The target was a protein from Actinomycetota containing a limonene-1,2-epoxide hydrolase domain, and the binder was a helical miniprotein of 63 residues.

Target sequence: MTPLDTVNAFIAAIERNDLDAALTLVSPDCEYDNVPMMKVHGPEAMRGILGPMFARCHEISWPVHRQAAAGNVVFNERTDKFRMDHGWVELPVNGVWEVVDGKITLWRDYFDLQSYLKQFPADNPR

Starting binder: SSEIKIYVFFLFLLGDPSLEEAKEVYKELEEELKNSDDEEERENLKKMMKVVEQLIKRKEENQ

Folding the sequences together gives this model.
Amino acid sequence: MTPLDTVNAFIAAIERNDLDAALTLVSPDCEYDNVPMMKVHGPEAMRGILGPMFARCHEISWPVHRQAAAGNVVFNERTDKFRMDHGWVELPVNGVWEVVDGKITLWRDYFDLQSYLKQFPADNPR
Amino acid sequence: SSEIKIYVFFLFLLGDPSLEEAKEVYKELEEELKNSDDEEERENLKKMMKVVEQLIKRKEENQ
Repeated sequence: MTPLDTVNAFIAAIERNDLDAALTLVSPDCEYDNVPMMKVHGPEAMRGILGPMFARCHEISWPVHRQAAAGNVVFNERTDKFRMDHGWVELPVNGVWEVVDGKITLWRDYFDLQSYLKQFPADNPR
Repeated sequence: SSEIKIYVFFLFLLGDPSLEEAKEVYKELEEELKNSDDEEERENLKKMMKVVEQLIKRKEENQ
């Protein structure tokens, strides 16, 4: 599998809400970096963040709008969409990934913090 | 561990916290920062404090 194929397989597993399958593509020391919020390391920490989030989702759709690869580095522009009890929540994201020996070693997401906060909590702004 | 605190933080954000709960979490993060000497942990705490600060600001604007 190319680095691009690995990243797209990871996203496809997430879209099936199959976190176990997704995490088989992650290296033991993978850096998962939500740039505006925090970073963690490794599949157990990633499960700790992603598991509770995805357990609250009825549907997950992460359409990739643009992507490119340069050696082991993958870039994608996507919209992370989640169908929650209150409706669809959407977040535009730019991802930088690194893949070594068929495993993701870096997943770094850049996004606008205010756009994230508007999605959570679901709201009644007035 | 710090990983457990990160998990609790995500659950907090998903739970539609009150203004008072957000202020309490901010103070807890400040205390954790005082007691932290790990550079990455300190960076995570500072970023999470910025997130909570923005959440407080939004809730005060909606009052």

The site combined a stretch running from Asp33 to His41, including the greasy pair Met37 and Met38, with helical surfaces around Ile49 and Tyr116 and the target's tail. The binder began with Ile6, Phe9 and Phe10 of its first helix against the nonpolar surface, while Glu40, Asn44 and Lys47 of its third helix supplied hydrogen bonds.

All structures and changes in binding described here were computed, and none was measured at the bench. Each mutant was compared with the best design so far, called the working design.

## Mutant 1: position 40

With p.Glu40Gln, predicted affinity fell. The binder's glutamate had rested against target Lys39 and His41 and hydrogen-bonded to the histidine. Glutamine kept only the Lys39 contact, and binder Lys47 also lost touch with target Pro36. The two side chains are nearly the same shape, so the negative charge probably mattered beside these target residues.

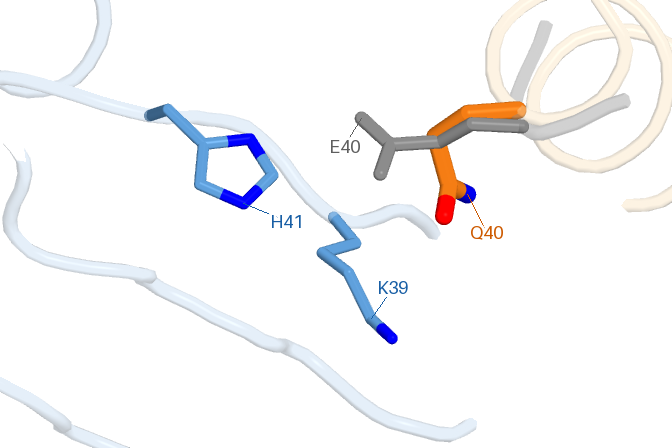
The p.Glu40Gln swap beside target Lys39 and His41, with the old side chain in gray, the new one in orange and target residues in blue. In every panel, a dashed line is a polar contact in that particular model; the text counts only contacts that most of the models share.

## Mutant 2: position 47

The swap p.Lys47Tyr sent predicted affinity down sharply. Lysine had reached from the third helix to donate a hydrogen bond to the backbone of target Val35, while lying against Pro36 and Met37. The mutant could not be placed reliably on the target. A stiff, uncharged ring may be a poor substitute for that flexible reach.

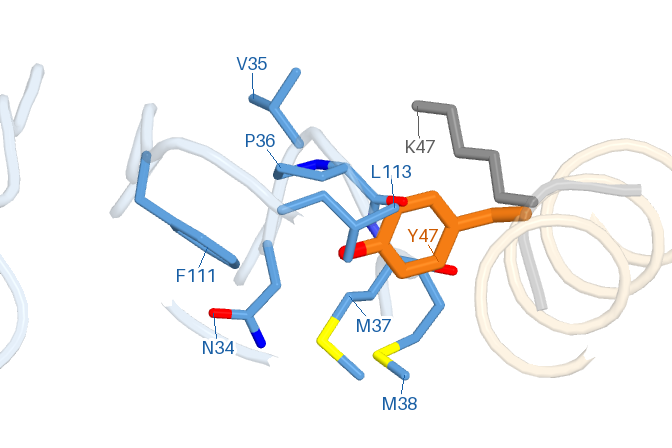
The p.Lys47Tyr variant laid onto the earlier pose, near target Val35, Pro36 and Met37.

## Mutant 3: position 47

Predicted affinity rose with p.Lys47Arg. Arginine kept the hydrogen bond to the target's Val35 backbone and the contact with Met37, and added a salt bridge to Asp33. Its broad, charged tip can serve several partners at once, which apparently outweighed the nearby positive charge of target Lys39. Binder Leu11 and Leu14 also gained contact with target Pro52. This became the working design.

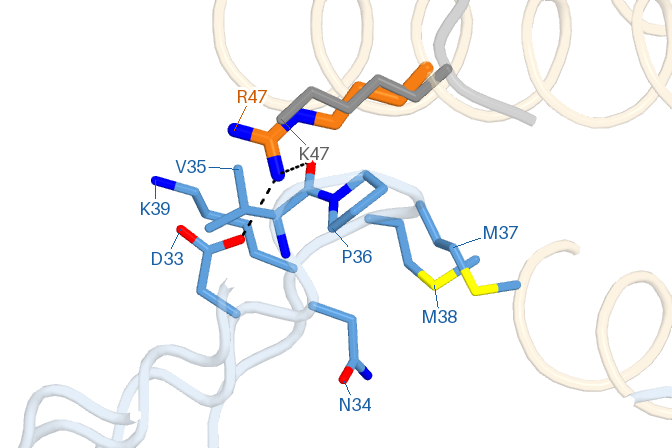
The p.Lys47Arg swap with target Asp33, Val35, Met37 and Lys39.

## Mutant 4: positions 3 and 16

Together, p.Glu3Gly and p.Asp16Glu lowered predicted affinity. Glu3 had only grazed target His41 and Ala45, and glycine made no lasting contact. In the binder's loop, position 16 traded a faint touch on target Pro121 through Asp123 for one on Arg56. Such marginal contacts explain little. Glycine may have loosened the first helix, but neither swap was tested alone.

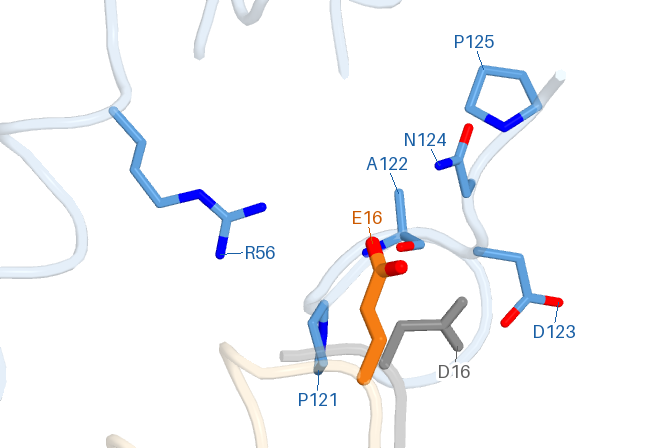
The p.Asp16Glu swap near target Arg56 and Pro121 through Asp123.

## Mutant 5: position 13

Introducing p.Leu13Met reduced predicted affinity. Leucine, on the first helix, had brushed target Met37 and Pro121. Methionine settled against Met37 and Tyr116, with its backbone hydrogen-bonded to the tyrosine. However, the binder shifted: Phe9 and Phe12 gained contacts, while Ile6 left target Met38 and Val40, and Tyr7 left Gly48. The losses near the start of the helix may have outweighed the local gain.

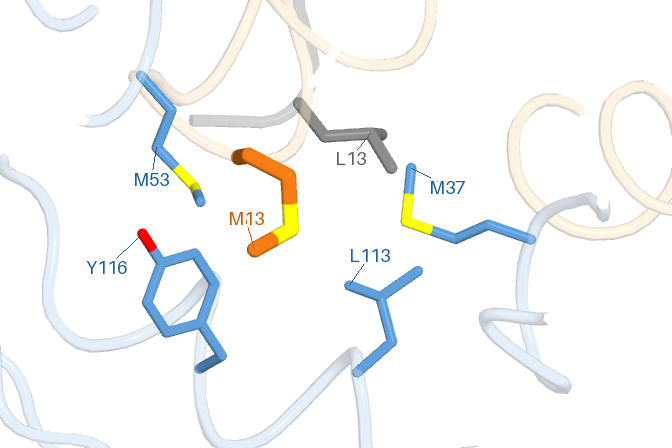
The p.Leu13Met swap near target Met37 and Tyr116, with the old binder laid onto the new pose.

## Mutant 6: positions 16 and 47

A steep fall in predicted affinity followed p.Asp16Thr and p.Arg47Pro. No dependable pose emerged. Asp16 had been peripheral, whereas Arg47 had bonded to target Asp33 and Val35. Proline cannot replace those bonds and tends to break helices, making it the likelier cause, though the pairing left that unproven.

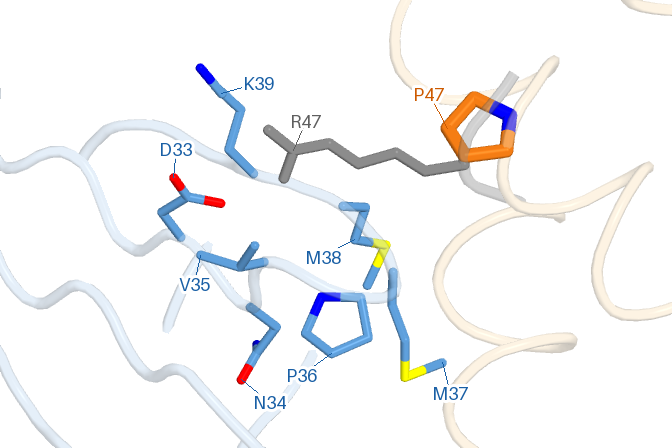
The p.Arg47Pro swap beside the target stretch from Asp33 to Lys39.

## Mutant 7: position 6

Predicted affinity dropped with p.Ile6Lys. Isoleucine had nestled among target Met38, Val40 and Ile49, while lysine only skimmed Met38, Lys39 and Val40. A positive charge probably suited neither the greasy patch nor the neighboring target lysine. Farther away, binder Gln54 lost its hydrogen bond to target Gln114, and binder Arg58 left target Leu117.

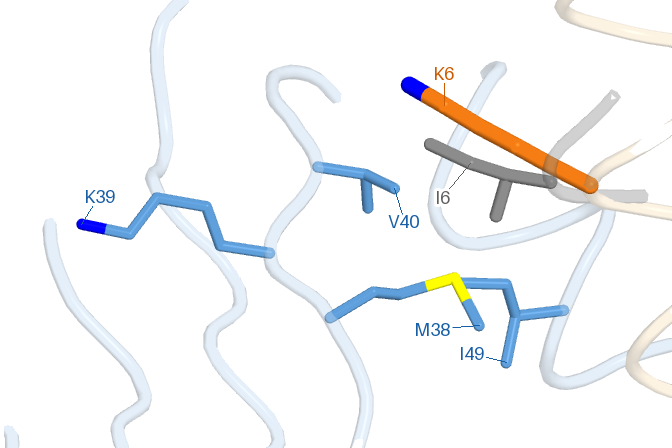
The p.Ile6Lys swap among target Met38, Lys39, Val40 and Ile49.

## Mutant 8: positions 44 and 47

Combining p.Asn44Phe with p.Arg47Leu cut predicted affinity severely. Asn44 had lain against target Met38 and hydrogen-bonded to the Lys39 backbone, while Arg47 held Asp33 and Val35. Neither new side chain can form hydrogen bonds, and the complex had no trustworthy pose. This edge of the target seems to need polar partners, although each swap's share was unknown.

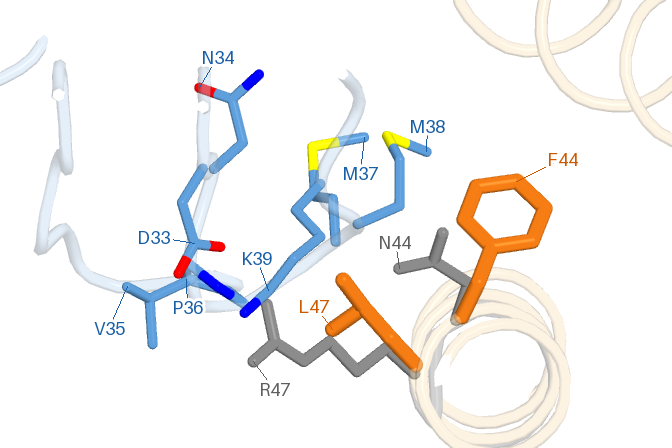
The p.Asn44Phe and p.Arg47Leu variant laid onto the earlier pose, beside target Asp33 through Lys39.

## Mutant 9: positions 6 and 48

The pair p.Ile6Leu and p.Met48Gln brought predicted affinity down. Leucine held none of isoleucine's contacts with target Met38, Val40 and Ile49. On the third helix, Met48 had leaned on target Met38, which glutamine merely grazed. Binder Arg58 and Lys59 found new partners in the target's tail, including a salt bridge from Lys59 to Asp123, but these apparently did not make up for the thinner packing. Either swap could have been responsible.

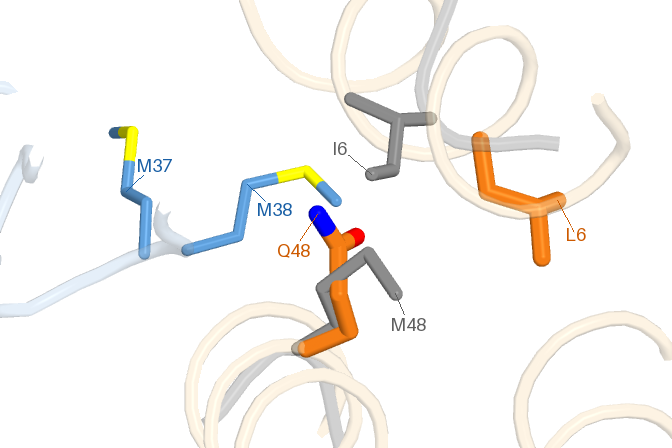
The p.Ile6Leu and p.Met48Gln swaps near target Met37 and Met38, with the old binder laid onto the new pose.

## Mutant 10: position 14

With p.Leu14Val, predicted affinity declined. Leucine, at the end of the first helix, had touched target Pro52 and Arg56. Valine met Met53, Arg56 and Phe120 and made a backbone hydrogen bond to Arg56. Binder Tyr7 gained target Pro52, while binder Arg58 lost target Leu117. These contacts did not clearly explain the decline.

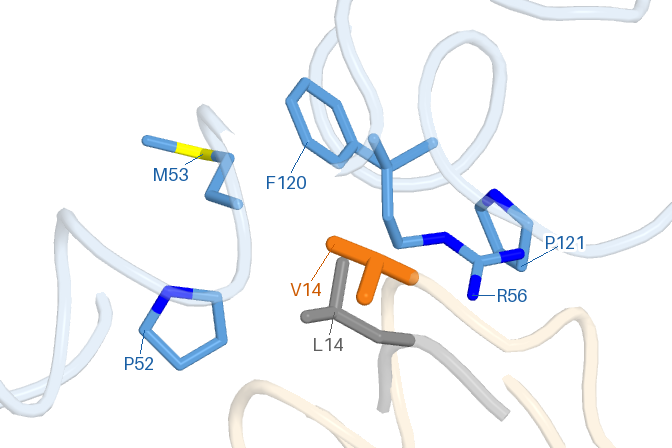
The p.Leu14Val swap with target Pro52, Met53, Arg56 and Phe120.

## Mutant 11: position 40

Predicted affinity plunged with p.Glu40Val, and the binder's placement became uncertain. Valine is short and nonpolar, so it could neither reproduce glutamate's hydrogen bond to target His41 nor complement the charge of Lys39. Branching close to the backbone also makes it a weaker helix former.

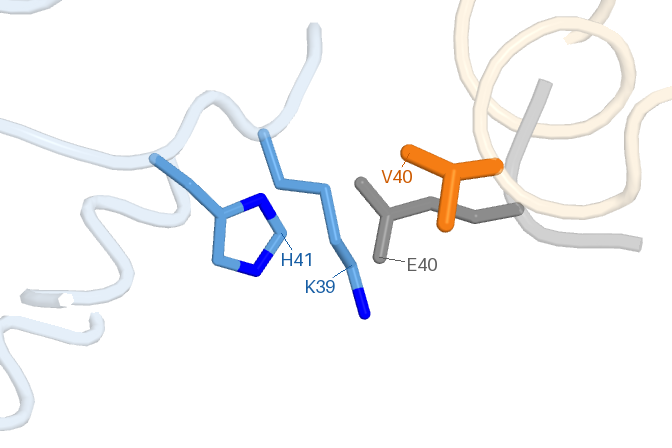
The p.Glu40Val swap beside target Lys39 and His41.

## Mutant 12: position 40

The swap p.Glu40Ile caused a large fall in predicted affinity, leaving no credible pose. Isoleucine offers more nonpolar surface than valine but still lacks glutamate's means of bonding to target His41. Taken with the smaller loss for glutamine, this suggested that polarity helped here and a negative charge helped more.

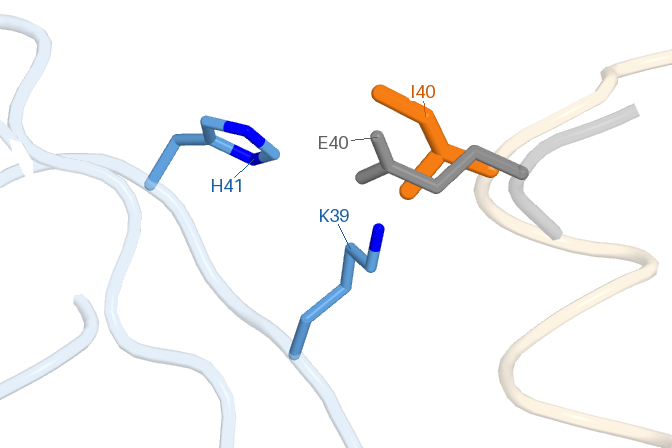
The p.Glu40Ile swap next to target Lys39 and His41.

## Mutant 13: position 13

Predicted affinity fell with p.Leu13Ser. Leucine's light contacts with target Met37 and Pro121 gave way to equally light ones with Arg56, Tyr116 and Phe120. The binder moved, separating its Ile6, Tyr7 and Phe10 from target Val40, Gly48 and Met37, respectively. As with methionine, changing this position seemed to affect how the whole helix sat, and little serine offered no packing in return.

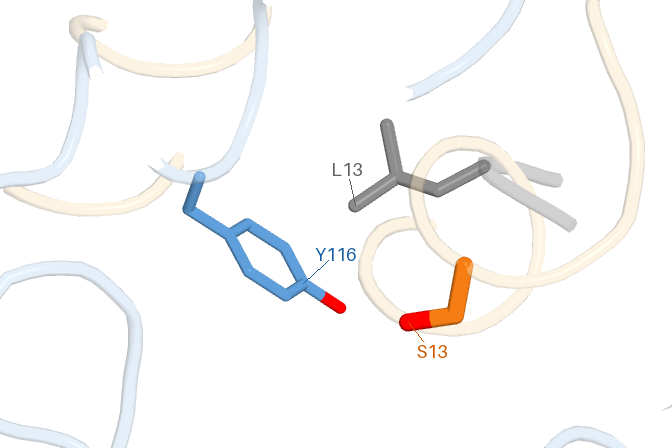
The p.Leu13Ser swap near target Tyr116, with the old binder laid onto the new pose.

## Mutant 14: position 14

The swap p.Leu14Lys lowered predicted affinity. Where leucine had rested against target Pro52 and Arg56, lysine found no stable partner. The pose changed, and binder Ile6 lost target Val40. Repulsion from Arg56 is a plausible reason that a positive charge fared poorly here.

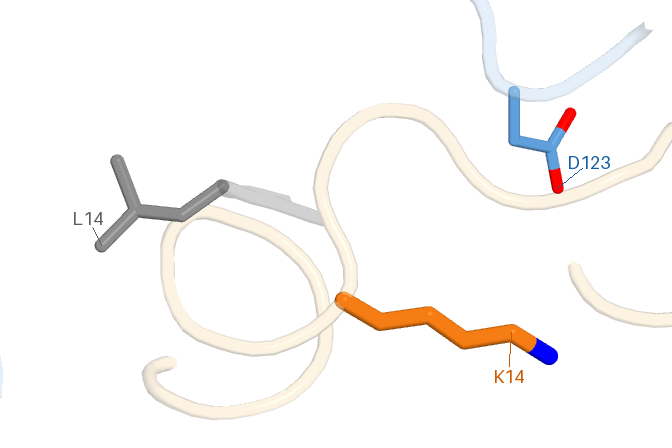
The p.Leu14Lys swap with target Asp123, showing the old binder laid onto the new pose.

## Mutant 15: positions 40 and 47

With p.Glu40Tyr and p.Arg47Phe together, predicted affinity dropped steeply and no convincing complex formed. Aromatic rings replaced both the glutamate that bonded to target His41 and the arginine that bonded to Asp33 and Val35. Uncharged replacements had already hurt at each position separately, so both swaps may have contributed.

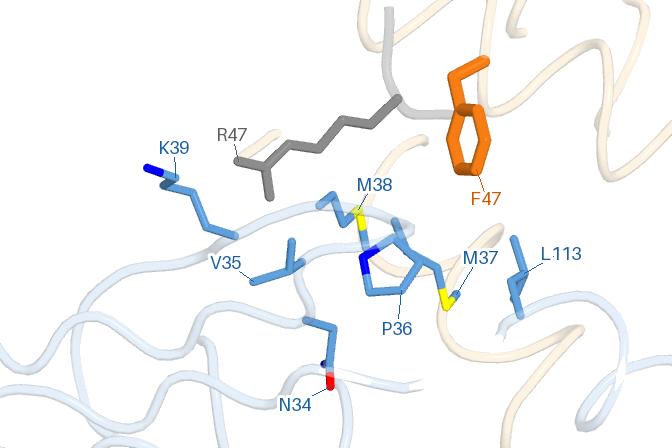
The p.Arg47Phe swap beside target Asn34 through Lys39 and Leu113.

## Mutant 16: positions 2 and 13

Predicted affinity rose when p.Ser2Leu accompanied p.Leu13Met. Ser2 had made no lasting contact, but leucine reached target Ala45. Position 13 went from brushing target Met37 and Pro121 to lying against Met53 and Tyr116, with a backbone hydrogen bond to the tyrosine. The binder shifted, so that its Lys5 and Val8 met target Met38, while its Ile6 exchanged Met38 and Val40 for Gly48.

Met13 alone had lowered predicted affinity, so Leu2 made the difference in this pairing, perhaps by securing the start of the repositioned helix. Leu2 was never tested alone. Both swaps entered the working design.

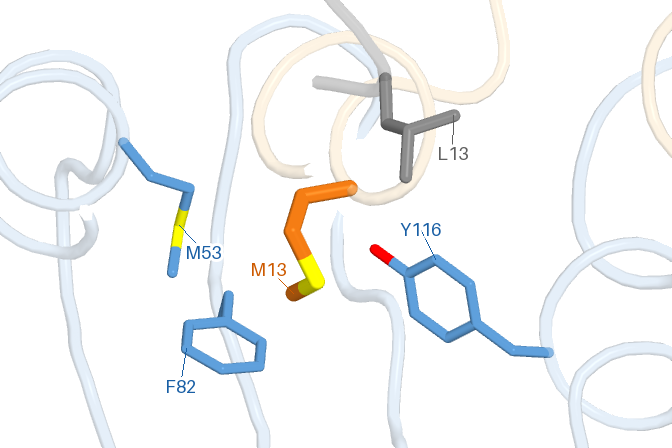
The p.Leu13Met swap near target Met53, Phe82 and Tyr116, with the old binder laid onto the new pose.

## Mutant 17: position 14

The swap p.Leu14Asn raised predicted affinity. In the shifted pose, leucine had touched target Met84. Asparagine lay against Met53 instead, and binder Phe9 gained contact with target Asn34. A small polar residue may suit the end of this helix, though no new hydrogen bond explained the gain. Valine and lysine had been tried in the earlier pose, so they were not direct comparisons. Asn14 was kept.

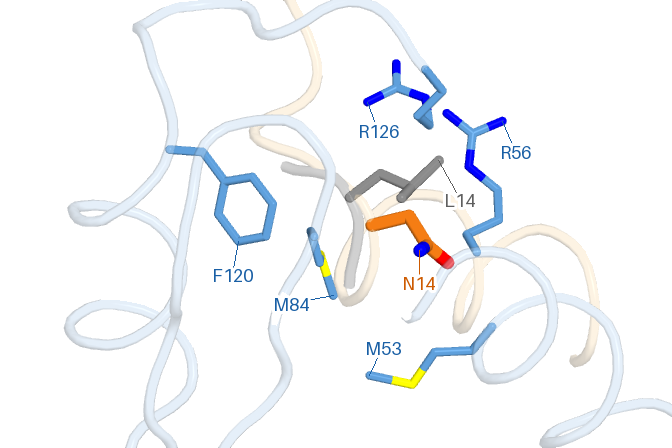
The p.Leu14Asn swap with target Met53, Arg56 and Met84.

## What the target wants

The best design overall carried p.Ser2Leu, p.Leu13Met, p.Leu14Asn and p.Lys47Arg. Its predicted affinity was far above that of the starting binder, and its interface was modelled with confidence.

Final binder: SLEIKIYVFFLFMNGDPSLEEAKEVYKELEEELKNSDDEEERENLKRMMKVVEQLIKRKEENQ

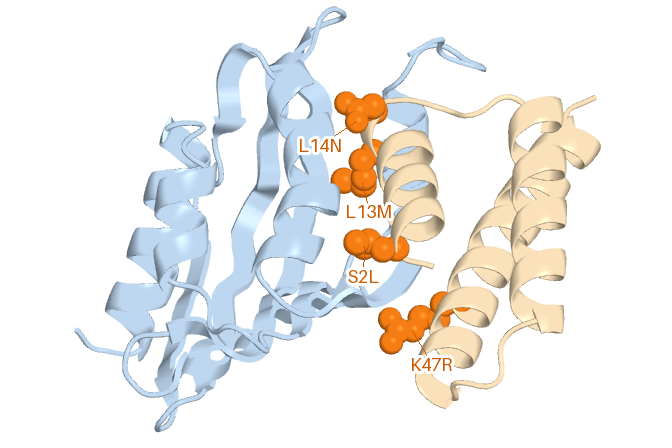
The whole final complex, with the target in pale blue, the binder in pale orange and side chains that differ from the start as orange spheres.

The predictions favored a third helix with specific polar partners for the target's edge: Glu40 beside His41 and Lys39, and Arg47 reaching Asp33 and the Val35 backbone. Asn44 bonded to the target's Lys39 backbone and Met48 covered Met38, though those two binder positions were only changed alongside others.

On the first helix, the predictions favored mostly nonpolar side chains. Binder Ile6 and Phe9 covered target Ile49, binder Phe10 met Pro52, and binder Phe12 met Leu113 and Leu117. Met13 against target Met37, Met53 and Tyr116 was favored only in company with Leu2, and that pose preferred asparagine to leucine at position 14.

The predictions argued most strongly against nonpolar or aromatic replacements at binder positions 40 and 47. They also disfavored neutralizing Glu40, placing lysine at 6 or 14, and shrinking Leu13 to serine or Leu14 to valine. Added local contacts were not enough by themselves, so each swap is best judged by how the whole binder sits afterward.